# Swapping residues in a minibinder against a DarT domain-containing protein

The target is a DarT domain-containing protein from Bacillales.

Target sequence: MKTAVIAAITKAKGRKSLYHFTRASNLSAIAHLDALLSSTRIDPDFEGERRLMARSVSYDDFSITINAHLKIVDSMIDAATTQEQFRACLDRHVFFWPTLRDCQKMVDTYARREQDEKFAVLEFDAQSLLLEHYAAVKLSKYDSGSSPRFPAHCSYKKSPDMFLPLEHFNTVISSLVPVKASEIREVLVEDQVMDVSKHLRAVYLDNREQLPDCWQCLMKPLADLKVTNAR

Starting binder: MDEDYDYYDEYDKKKDKILLKVLDEILKEFKLDKLSEEDYHFIEDRLDYLFYNDDDFDDEEKLEKLLKVVRKYFKKKR

In silico complex, binder last:
């Protein structure tokens, strides 16, 4: 039952929101479309092709910048899956962090690596977003877009099978998928997230100039994302 | 190993040196061949926390702090 599954994964105080990391320059497109689009929807001819650097793509008269694919070493990919197949799977989804800690870690990494670039975080009400997109939602217990630095020390492999459809939470038991809410590290929505403004709680950024007018009352500084306690 | 990663600077090098040392020591101490995703994530998360929040500690101090926390974690799991 949809409401019972959603309640189970949003019960904890720190799991009431879903966070989406994006470039501040993308906000105008997101607001106009009222949608978050997967990389495949933005740039379908390049699905699964490795992006070595961020790419700016023209979409509906907007310039949207898509992040590079981080390298995932071959030894971390399940033998039945190719790198291109795994990247294509990732490219077909919109990604969210269910915890503030992991989102802040991504912000800090990109701020260090791309010091001249400006970033934003969109905070969504988890329950309403998950309910509207229920059939398209998948759960991951892994950091799907990267690999551990020392894969020889790890007993797990990545594949599309690591992404658990939301409807199967607590009914599918496997070492590859989350079996309890605390194991969920990423939430994925296939293809796109519609009705963004309906679910949006806050927009974290430092440059008000890049904030769409319709979201002016939702602005918060990026510093508010800072995690001061262990999770 | 480290030449295969797209974004690799001195910050990443320092973290990797500490991480590898902790991984090797923990695997040896607790007689493990490999770590589960949960255990590996615990170690990485605590390392990231030290680098994010503790600019005042040198690398040796960060290593010692991480080992202390990780040993406590594995002793509780038995």
């Amino acid at each position: 039952m949809k409401t019972a599954v959603i309640a189970a994964i949003t019960k904890a105080k720190g799991r009431k929101s879903l966070y989406h990391f994006t470039r501040a320059s993308n906000l105008s497109a997101i607001a106009h479309l009222d949608a978050l689009l997967s990389s495949t929807r933005i740039d379908p001819d390049f699905e699964g092709e490795r992006r070595l650097m961020a790419r700016s793509v023209s979409y509906d008269d907007f310039s949207i910048t898509i992040n590079a694919h981080l390298k995932i070493v071959d030894s971390m990919i399940d033998a039945a899956t190719t790198q291109e197949q795994f990247r294509a799977c990732l490219d077909r989804h919109v990604f969210f962090w269910p915890t503030l800690r992991d989102c802040q870690k991504m912000v800090d990494t990109y701020a260090r690596r791309e010091q001249d670039e400006k970033f934003a975080v969109l905070e969504f009400d988890a329950q309403s977003l998950l309910l509207e997109h229920y059939a398209a939602v998948k759960l991951s217990k892994y950091d799907s877009g990267s690999s551990p630095r020392f894969p020889a020390h790890c007993s797990y492999k990545k594949s599309p099978d690591m992404f658990l459809p939301l409807e199967h939470f607590n009914t599918v038991i496997s070492s590859l998928v989350p079996v309890k809410a605390s194991e969920i590290r990423e939430v994925l929505v296939e293809d796109q997230v519609m009705d963004v403004s309906k679910h949006l709680r806050a927009v974290y950024l430092d440059n008000r100039e890049q904030l769409p007018d319709c979201w002016q009352c939702l602005m918060k500084p990026l510093a508010d994302l800072k995690v001061t306690n262990a999770r | 190993m480290d030449e295969d990663y797209d974004y690799y600077d001195e910050y990443d090098k320092k973290k990797d040196k500490i991480l590898l040392k902790v991984l090797d020591e923990i695997l040896k101490e607790f007689k493990l061949d490999k770590l589960s995703e949960e255990d590996y994530h615990f170690i990485e998360d605590r390392l990231d926390y030290l680098f994010y929040n503790d600019d005042d500690f040198d690398d040796e101090e960060k290593l010692e702090k991480l080992l202390k926390v990780v040993r406590k974690y594995f002793k509780k799991k038995r």

All structures and binding effects here are computed, and only experiments could confirm them.

## Step 1: Met1→Leu/Tyr49→Asp

The binder's Met1 has no steady target contact, while Tyr49, in helix 3, only grazes target Arg101, Thr228, Asn229 and Ala230. What do leucine and aspartate do in their places?

Prediction: The pair is expected to boost binding and becomes the reference, the design that later swaps build on and are compared with. Leu1 stays free, but Asp49 forms a salt bridge with Arg101. That is the likelier cause, although neither swap is tested alone.

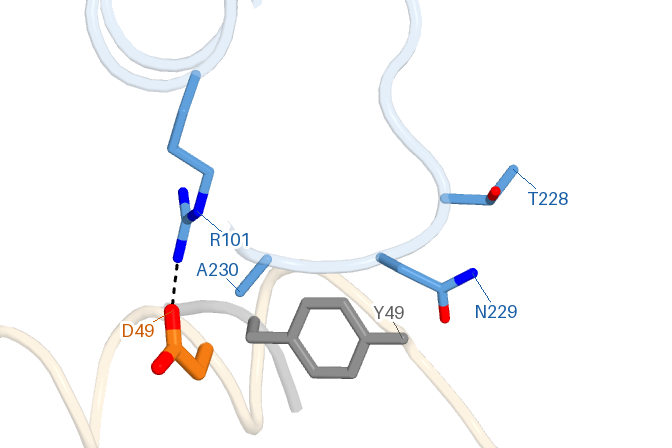
Tyr49→Asp, with the old side chain gray, the new one orange, and target Arg101, Thr228, Asn229 and Ala230 blue. Dashes in these pictures mark polar contacts in a single prediction; a bond that most other predictions lack is treated as absent in the text.

## Step 2: Leu1→Phe/Glu37→Pro

Binder Leu1 has no regular partner, and Glu37, in helix 3, rests against target Tyr142 and Tyr156. How do phenylalanine and proline compare?

Prediction: Modelled binding is about the same, so the reference stays. Pro37 touches the same tyrosines, Phe1 reaches target Phe150, and binder Glu38 pairs with target Lys141. Losing the bridge from binder Asp4 to target Arg50 may offset these additions.

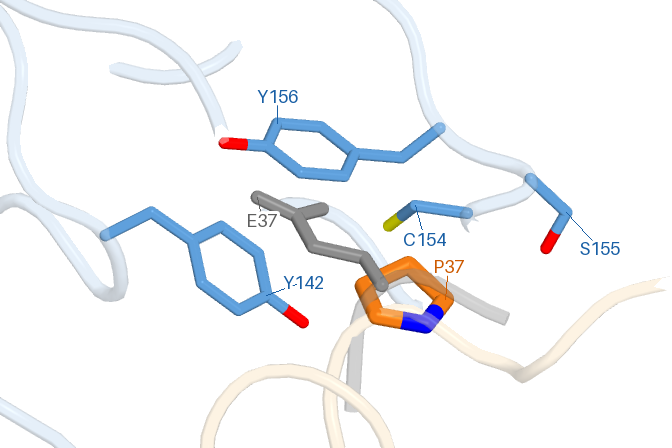
Glu37→Pro beside target Tyr142 and Tyr156.

## Step 3: Asp12→Glu

In the binder's helix 2, Asp12 forms salt bridges with target Arg112 and Arg113. What happens with a longer acid?

Prediction: The swap is expected to diminish binding and is dropped. Glu12 keeps Arg112 but trades Arg113 for target Arg149. Binder Lys15 now sits near that like-charged arginine, and binder Tyr7, Tyr8 and Asp16 lose packing contacts, suggesting that the extra length unsettles the neighborhood.

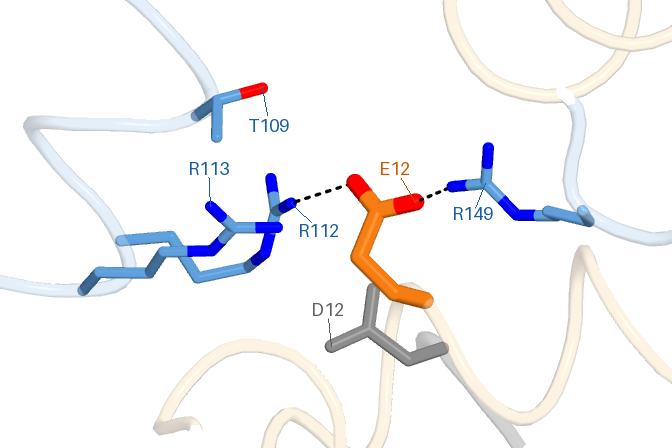
Asp12→Glu among target Arg112, Arg113 and Arg149.

## Step 4: Tyr11→Trp/Tyr52→Phe

Binder Tyr11, in helix 2, leans on target Arg112. Tyr52, in helix 3, touches target Arg101, Gln104 and Val227, hydrogen bonding to the valine's backbone. Does the choice of aromatic ring matter?

Prediction: The designs come out roughly level, and the reference holds. Trp11 still meets Arg112. Phe52, lacking the hydroxyl, lies against target Lys105 and Asp108 instead, perhaps an even trade.

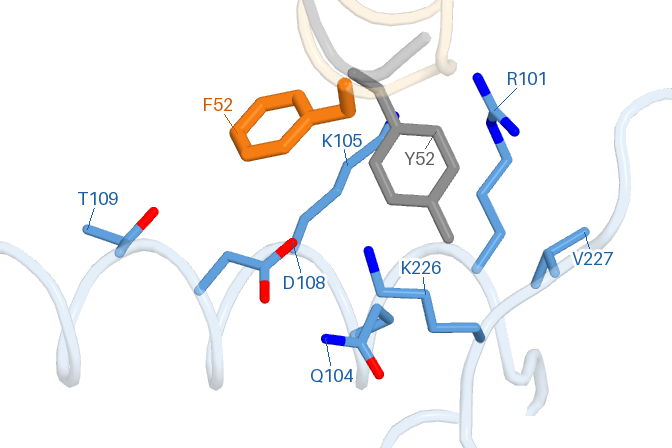
Tyr52→Phe with target Arg101, Gln104, Lys105, Asp108 and Val227.

## Step 5: Asp49→Glu

The binder's Asp49 makes a salt bridge with target Arg101. How does the same charge fare with more reach?

Prediction: This variant is expected to be a weaker binder, so Asp49 stays. Glu49 hardly meets Arg101, and binder Tyr52 loses its hydrogen bond to target Val227. The shorter acid apparently places its charge better.

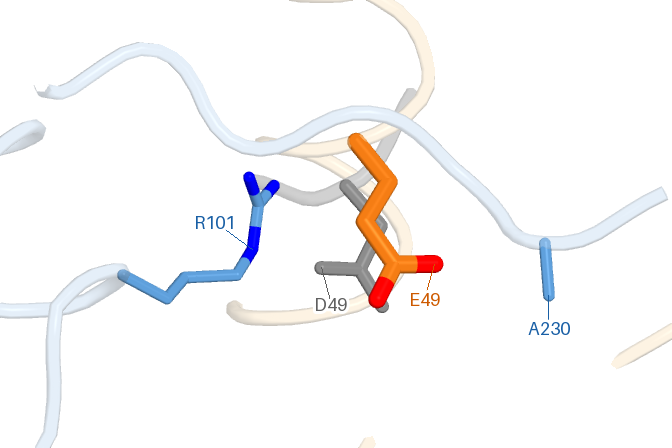
Asp49→Glu near target Arg101 and Ala230.

## Step 6: Glu37→His

Binder Glu37 lies against target Tyr142 and Tyr156. What does histidine do there?

Prediction: It comes out ahead and joins the reference. His37 keeps both tyrosines, touches target Lys141 and hydrogen bonds to its backbone. Binder His41 also shifts from those tyrosines to target Arg185. A ring that can donate a hydrogen bond plausibly suits this aromatic patch better than glutamate or proline.

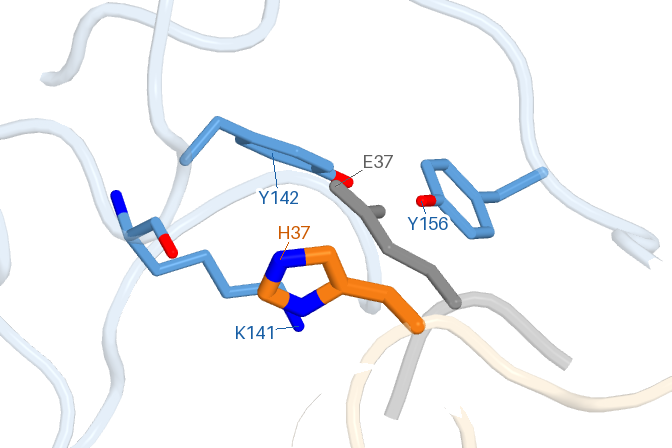
Glu37→His beside target Lys141, Tyr142 and Tyr156.

## Step 7: Asp2→Glu

Asp2, in the binder's opening loop, makes no lasting contact with the target. Does lengthening it register?

Prediction: The swap is expected to diminish binding and is set aside. Glu2 finds no partner either, but binder Asp6 loses its bonds to target Arg50 and Lys71. The effect may be indirect, as position 2's own contacts cannot explain it.

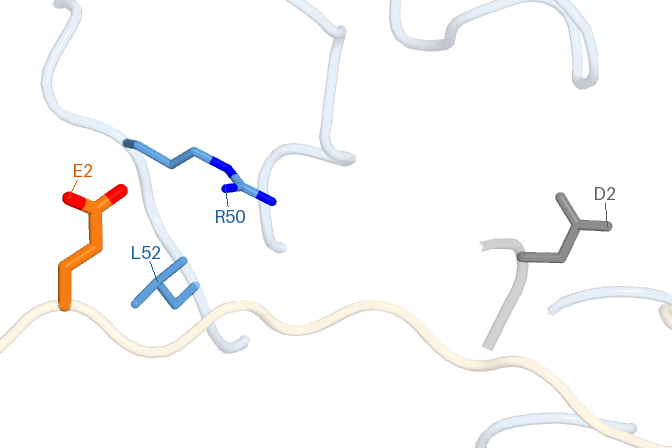
Asp2→Glu near target Arg50 and Leu52, with the old binder overlaid on the new pose.

## Step 8: Asp6→Thr

In binder helix 1, Asp6 forms a salt bridge with target Arg50, touches Leu70 and Lys71, and hydrogen bonds to the Lys71 backbone. What changes with threonine?

Prediction: The design falls behind, and Asp6 is retained. Thr6 holds none of those contacts, probably because a neutral, branched side chain cannot stand in for the carboxylate.

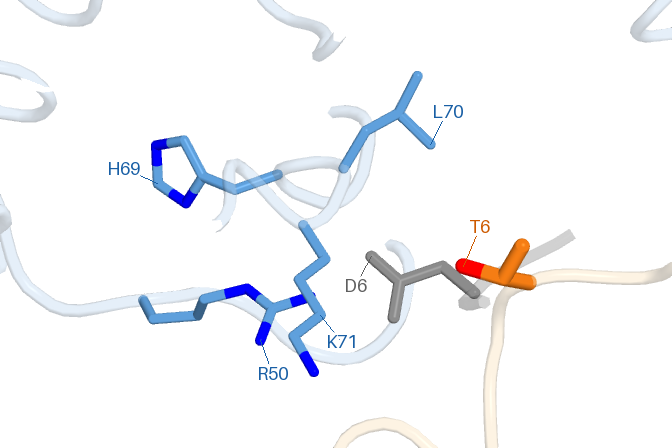
Asp6→Thr with target Arg50, Leu70 and Lys71.

## Step 9: Asp48→Leu

Asp48, in binder helix 3, lies against target Lys105 and pairs with its charge. How does a hydrophobic residue of similar shape do?

Prediction: A weaker binder is expected, leaving the reference unchanged. Leu48 still touches Lys105 but cannot form the salt bridge, which suggests that charge is what counts here.

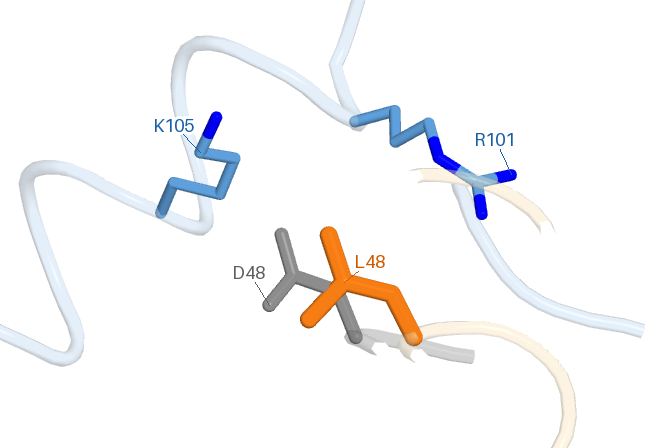
Asp48→Leu near target Arg101 and Lys105.

## Step 10: Leu19→Arg

The binder's Leu19, in helix 2, sits against target Phe150. What if it becomes arginine?

Prediction: Computed binding hardly moves, and Leu19 stays. Arg19 keeps Phe150 and also touches target Arg149, where repulsion between like charges may cancel the added packing.

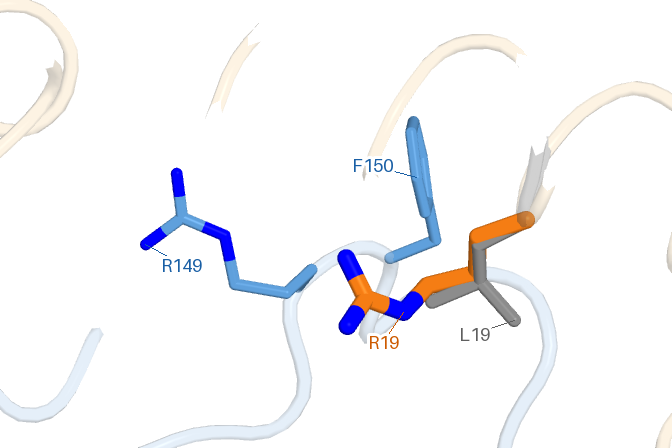
Leu19→Arg beside target Arg149 and Phe150.

## Step 11: Asp6→Gln

Binder Asp6 engages target Arg50, Leu70 and Lys71. How does a longer, neutral amide compare?

Prediction: Glutamine is expected to diminish binding and is not kept. Like threonine, it makes no steady contact, and binder Asp45 also loses its bridge to target Arg101. Both replacements point to a preference for aspartate here.

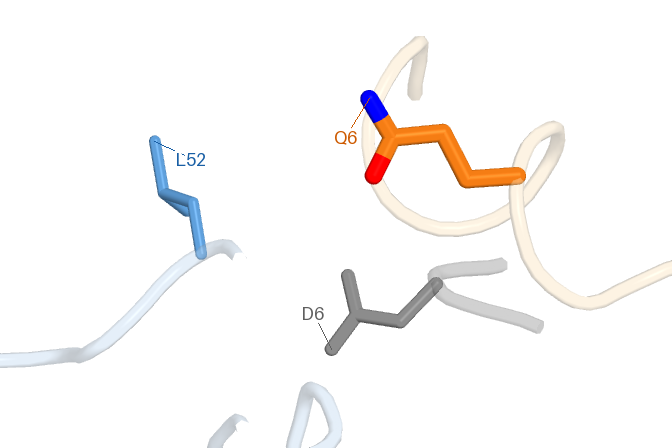
Asp6→Gln near target Leu52, with the old binder overlaid on the new pose.

## Step 12: Leu19→Phe/Tyr52→His

Binder Leu19 touches target Phe150, while Tyr52 now only brushes target Gln104, Asp108, Leu225 and Lys226. What follows from phenylalanine and histidine?

Prediction: The pair comes out behind and is discarded. Phe19 meets target Arg149 and Phe150, and His52 bonds to the backbone of target Val227. However, binder Asp6 loses its bonds to target Arg50 and Lys71, as does binder Asp24 to target His153. Those losses may dominate, but neither swap can be singled out.

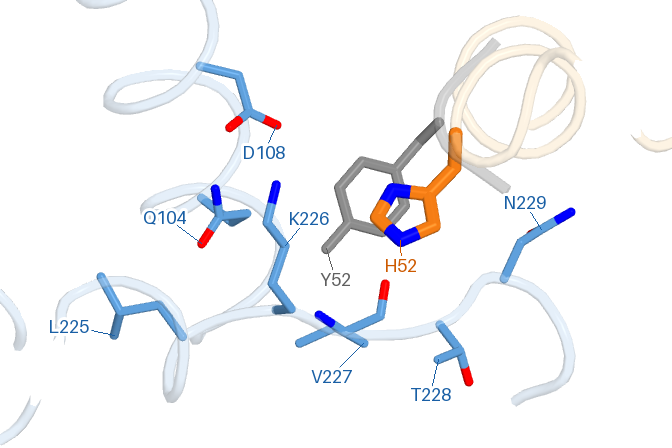
Tyr52→His with target Gln104, Asp108, Leu225, Lys226 and Val227.

## Step 13: Leu35→Phe

Leu35, in the loop between binder helices 2 and 3, hydrogen bonds through its backbone to target His153 and Ser155. Does its side chain matter?

Prediction: Phenylalanine is expected to boost binding and enters the reference. The backbone bonds persist, and the ring now rests against His153. That packing seems to outweigh lost contacts between binder Asp6 and target Arg50, and between binder Tyr8 and target Arg149.

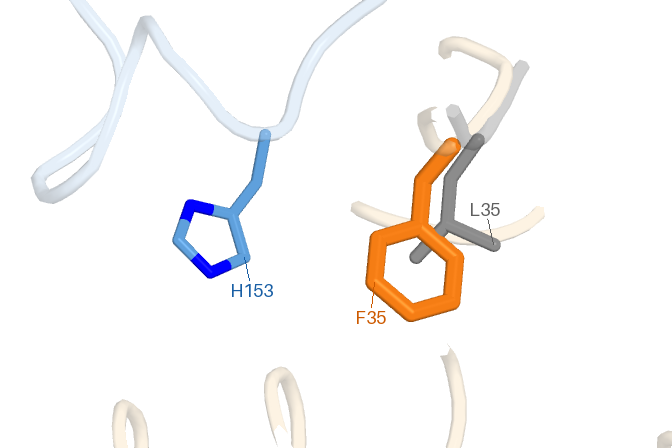
Leu35→Phe beside target His153.

## Step 14: His41→Ser

In the current reference, His41 of binder helix 3 only skims target Arg185. What does a smaller residue do?

Prediction: Serine comes out ahead and is carried forward. Its contact with Arg185 is just as marginal, but binder Glu44 gains a hydrogen bond to the backbone of target Arg149. Removing bulk may let the helix settle differently.

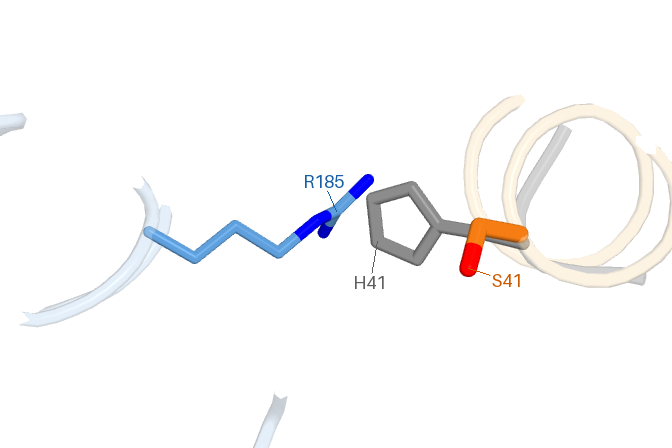
His41→Ser near target Arg185.

## Step 15: Tyr11→Glu

Binder Tyr11 rests on target Arg112. What happens when an acid replaces the ring?

Prediction: The result is expected to be a stronger binder and becomes the reference. Glu11 has no steady partner, and binder Asp4 loses its bridge to target Arg50, so contacts do not explain the gain. Longer-range attraction to this arginine-rich surface is one possibility.

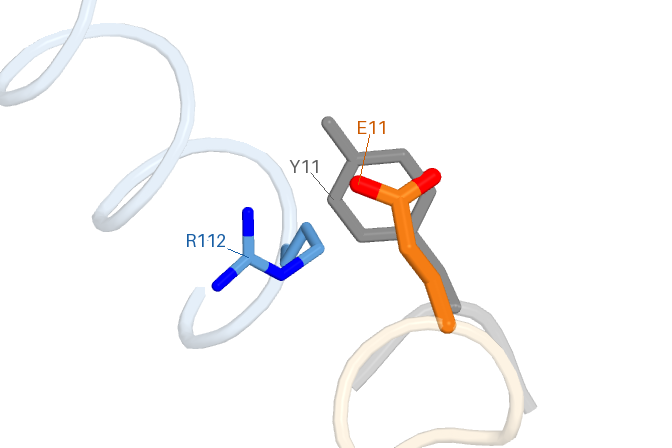
Tyr11→Glu near target Arg112.

## Step 16: Leu23→Met

Leu23, in binder helix 2, nestles against target Phe150 and His153. How does another hydrophobic side chain fare?

Prediction: Methionine is expected to diminish binding sharply, so Leu23 stays. Met23 touches the same residues, while binder Glu44 loses its bond to target Arg149. Branched leucine may fit more snugly than flexible methionine, though the contacts do not explain so large a drop.

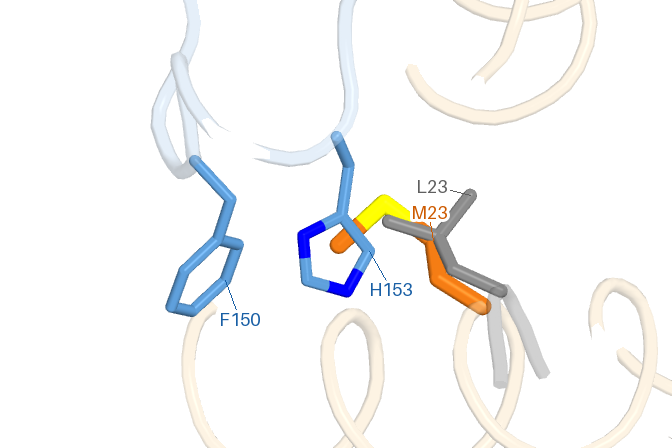
Leu23→Met beside target Phe150 and His153.

## Step 17: Asp24→Asn/Tyr52→Glu

Asp24, in binder helix 2, hydrogen bonds to target His153. Binder Tyr52 again touches target Val227 and bonds to its backbone. What comes of removing one charge and adding another?

Prediction: It is roughly a tie, and the reference stands. Asn24 preserves the hydrogen bond, while Glu52 leaves Val227 and merely grazes target Lys105. Unless the effects cancel, neither the charge at 24 nor the ring at 52 seems essential.

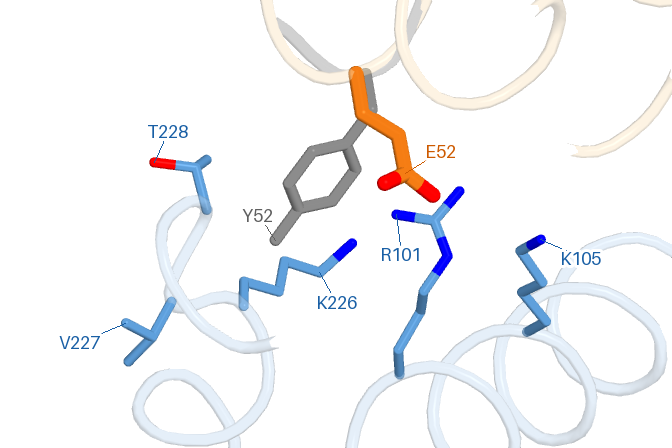
Tyr52→Glu with target Arg101, Lys105 and Val227.

## Step 18: Ser41→Gln

Binder Ser41 scarcely reaches target Arg185. Does a longer polar side chain change anything?

Prediction: Expected binding is essentially unchanged, and serine stays. Gln41 does lie against Arg185, but that contact apparently adds little. Since glutamine is tolerated, small size alone probably does not explain serine's advantage over histidine.

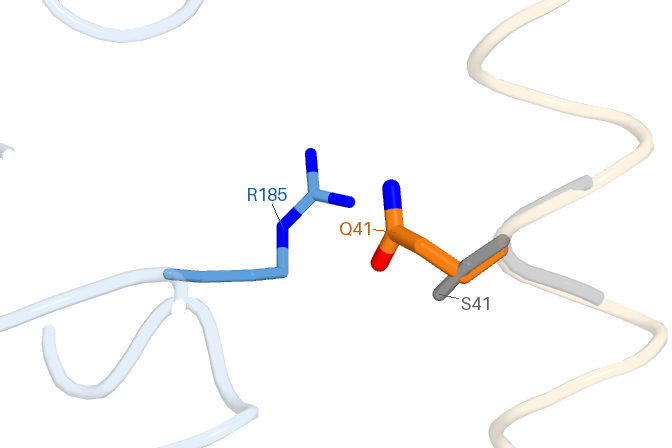
Ser41→Gln near target Arg185.

## The resulting design

The best design is the reference from step 15, carrying Met1→Leu/Tyr11→Glu/Leu35→Phe/Glu37→His/His41→Ser/Tyr49→Asp. It comes out far ahead of the start in the prediction, with a confidently modelled interface.

Final binder: LDEDYDYYDEEDKKKDKILLKVLDEILKEFKLDKFSHEDYSFIEDRLDDLFYNDDDFDDEEKLEKLLKVVRKYFKKKR

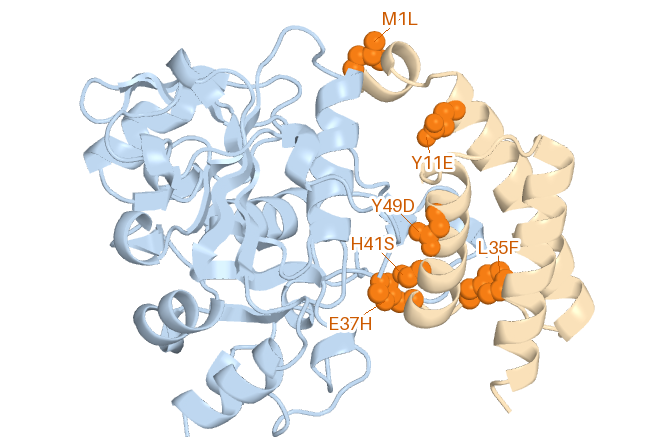
The final complex, with the target pale blue, the binder pale orange and side chains that differ from the start as orange spheres.

## What this target wants from a binder

The predictions favor close packing around the target loop and short helix bearing Phe150 and His153. Binder leucines 19, 20, 23 and 27 cover this patch, and methionine at 23 is especially costly. Binder Phe35 adds a ring to its backbone hydrogen bonds, and Tyr40, never varied, bonds to the target's backbone. At binder position 37, histidine does best of those tried, meeting target Tyr142, Tyr156 and the Lys141 backbone.

Around that core, the predictions favor short acids facing positive charges: binder Asp12 at target Arg112, Asp48 at Lys105 and Asp49 at Arg101. Binder Asp6 also beats its neutral replacements, although it has no steady contact in the final model. Glutamate is preferred to tyrosine at 11, and serine or glutamine suits 41, for less clear reasons.

The binder swaps to avoid, by these predictions, are lengthening aspartate to glutamate at 2, 12 or 49, removing the charge at 6 or 48, and trading Leu23 for methionine.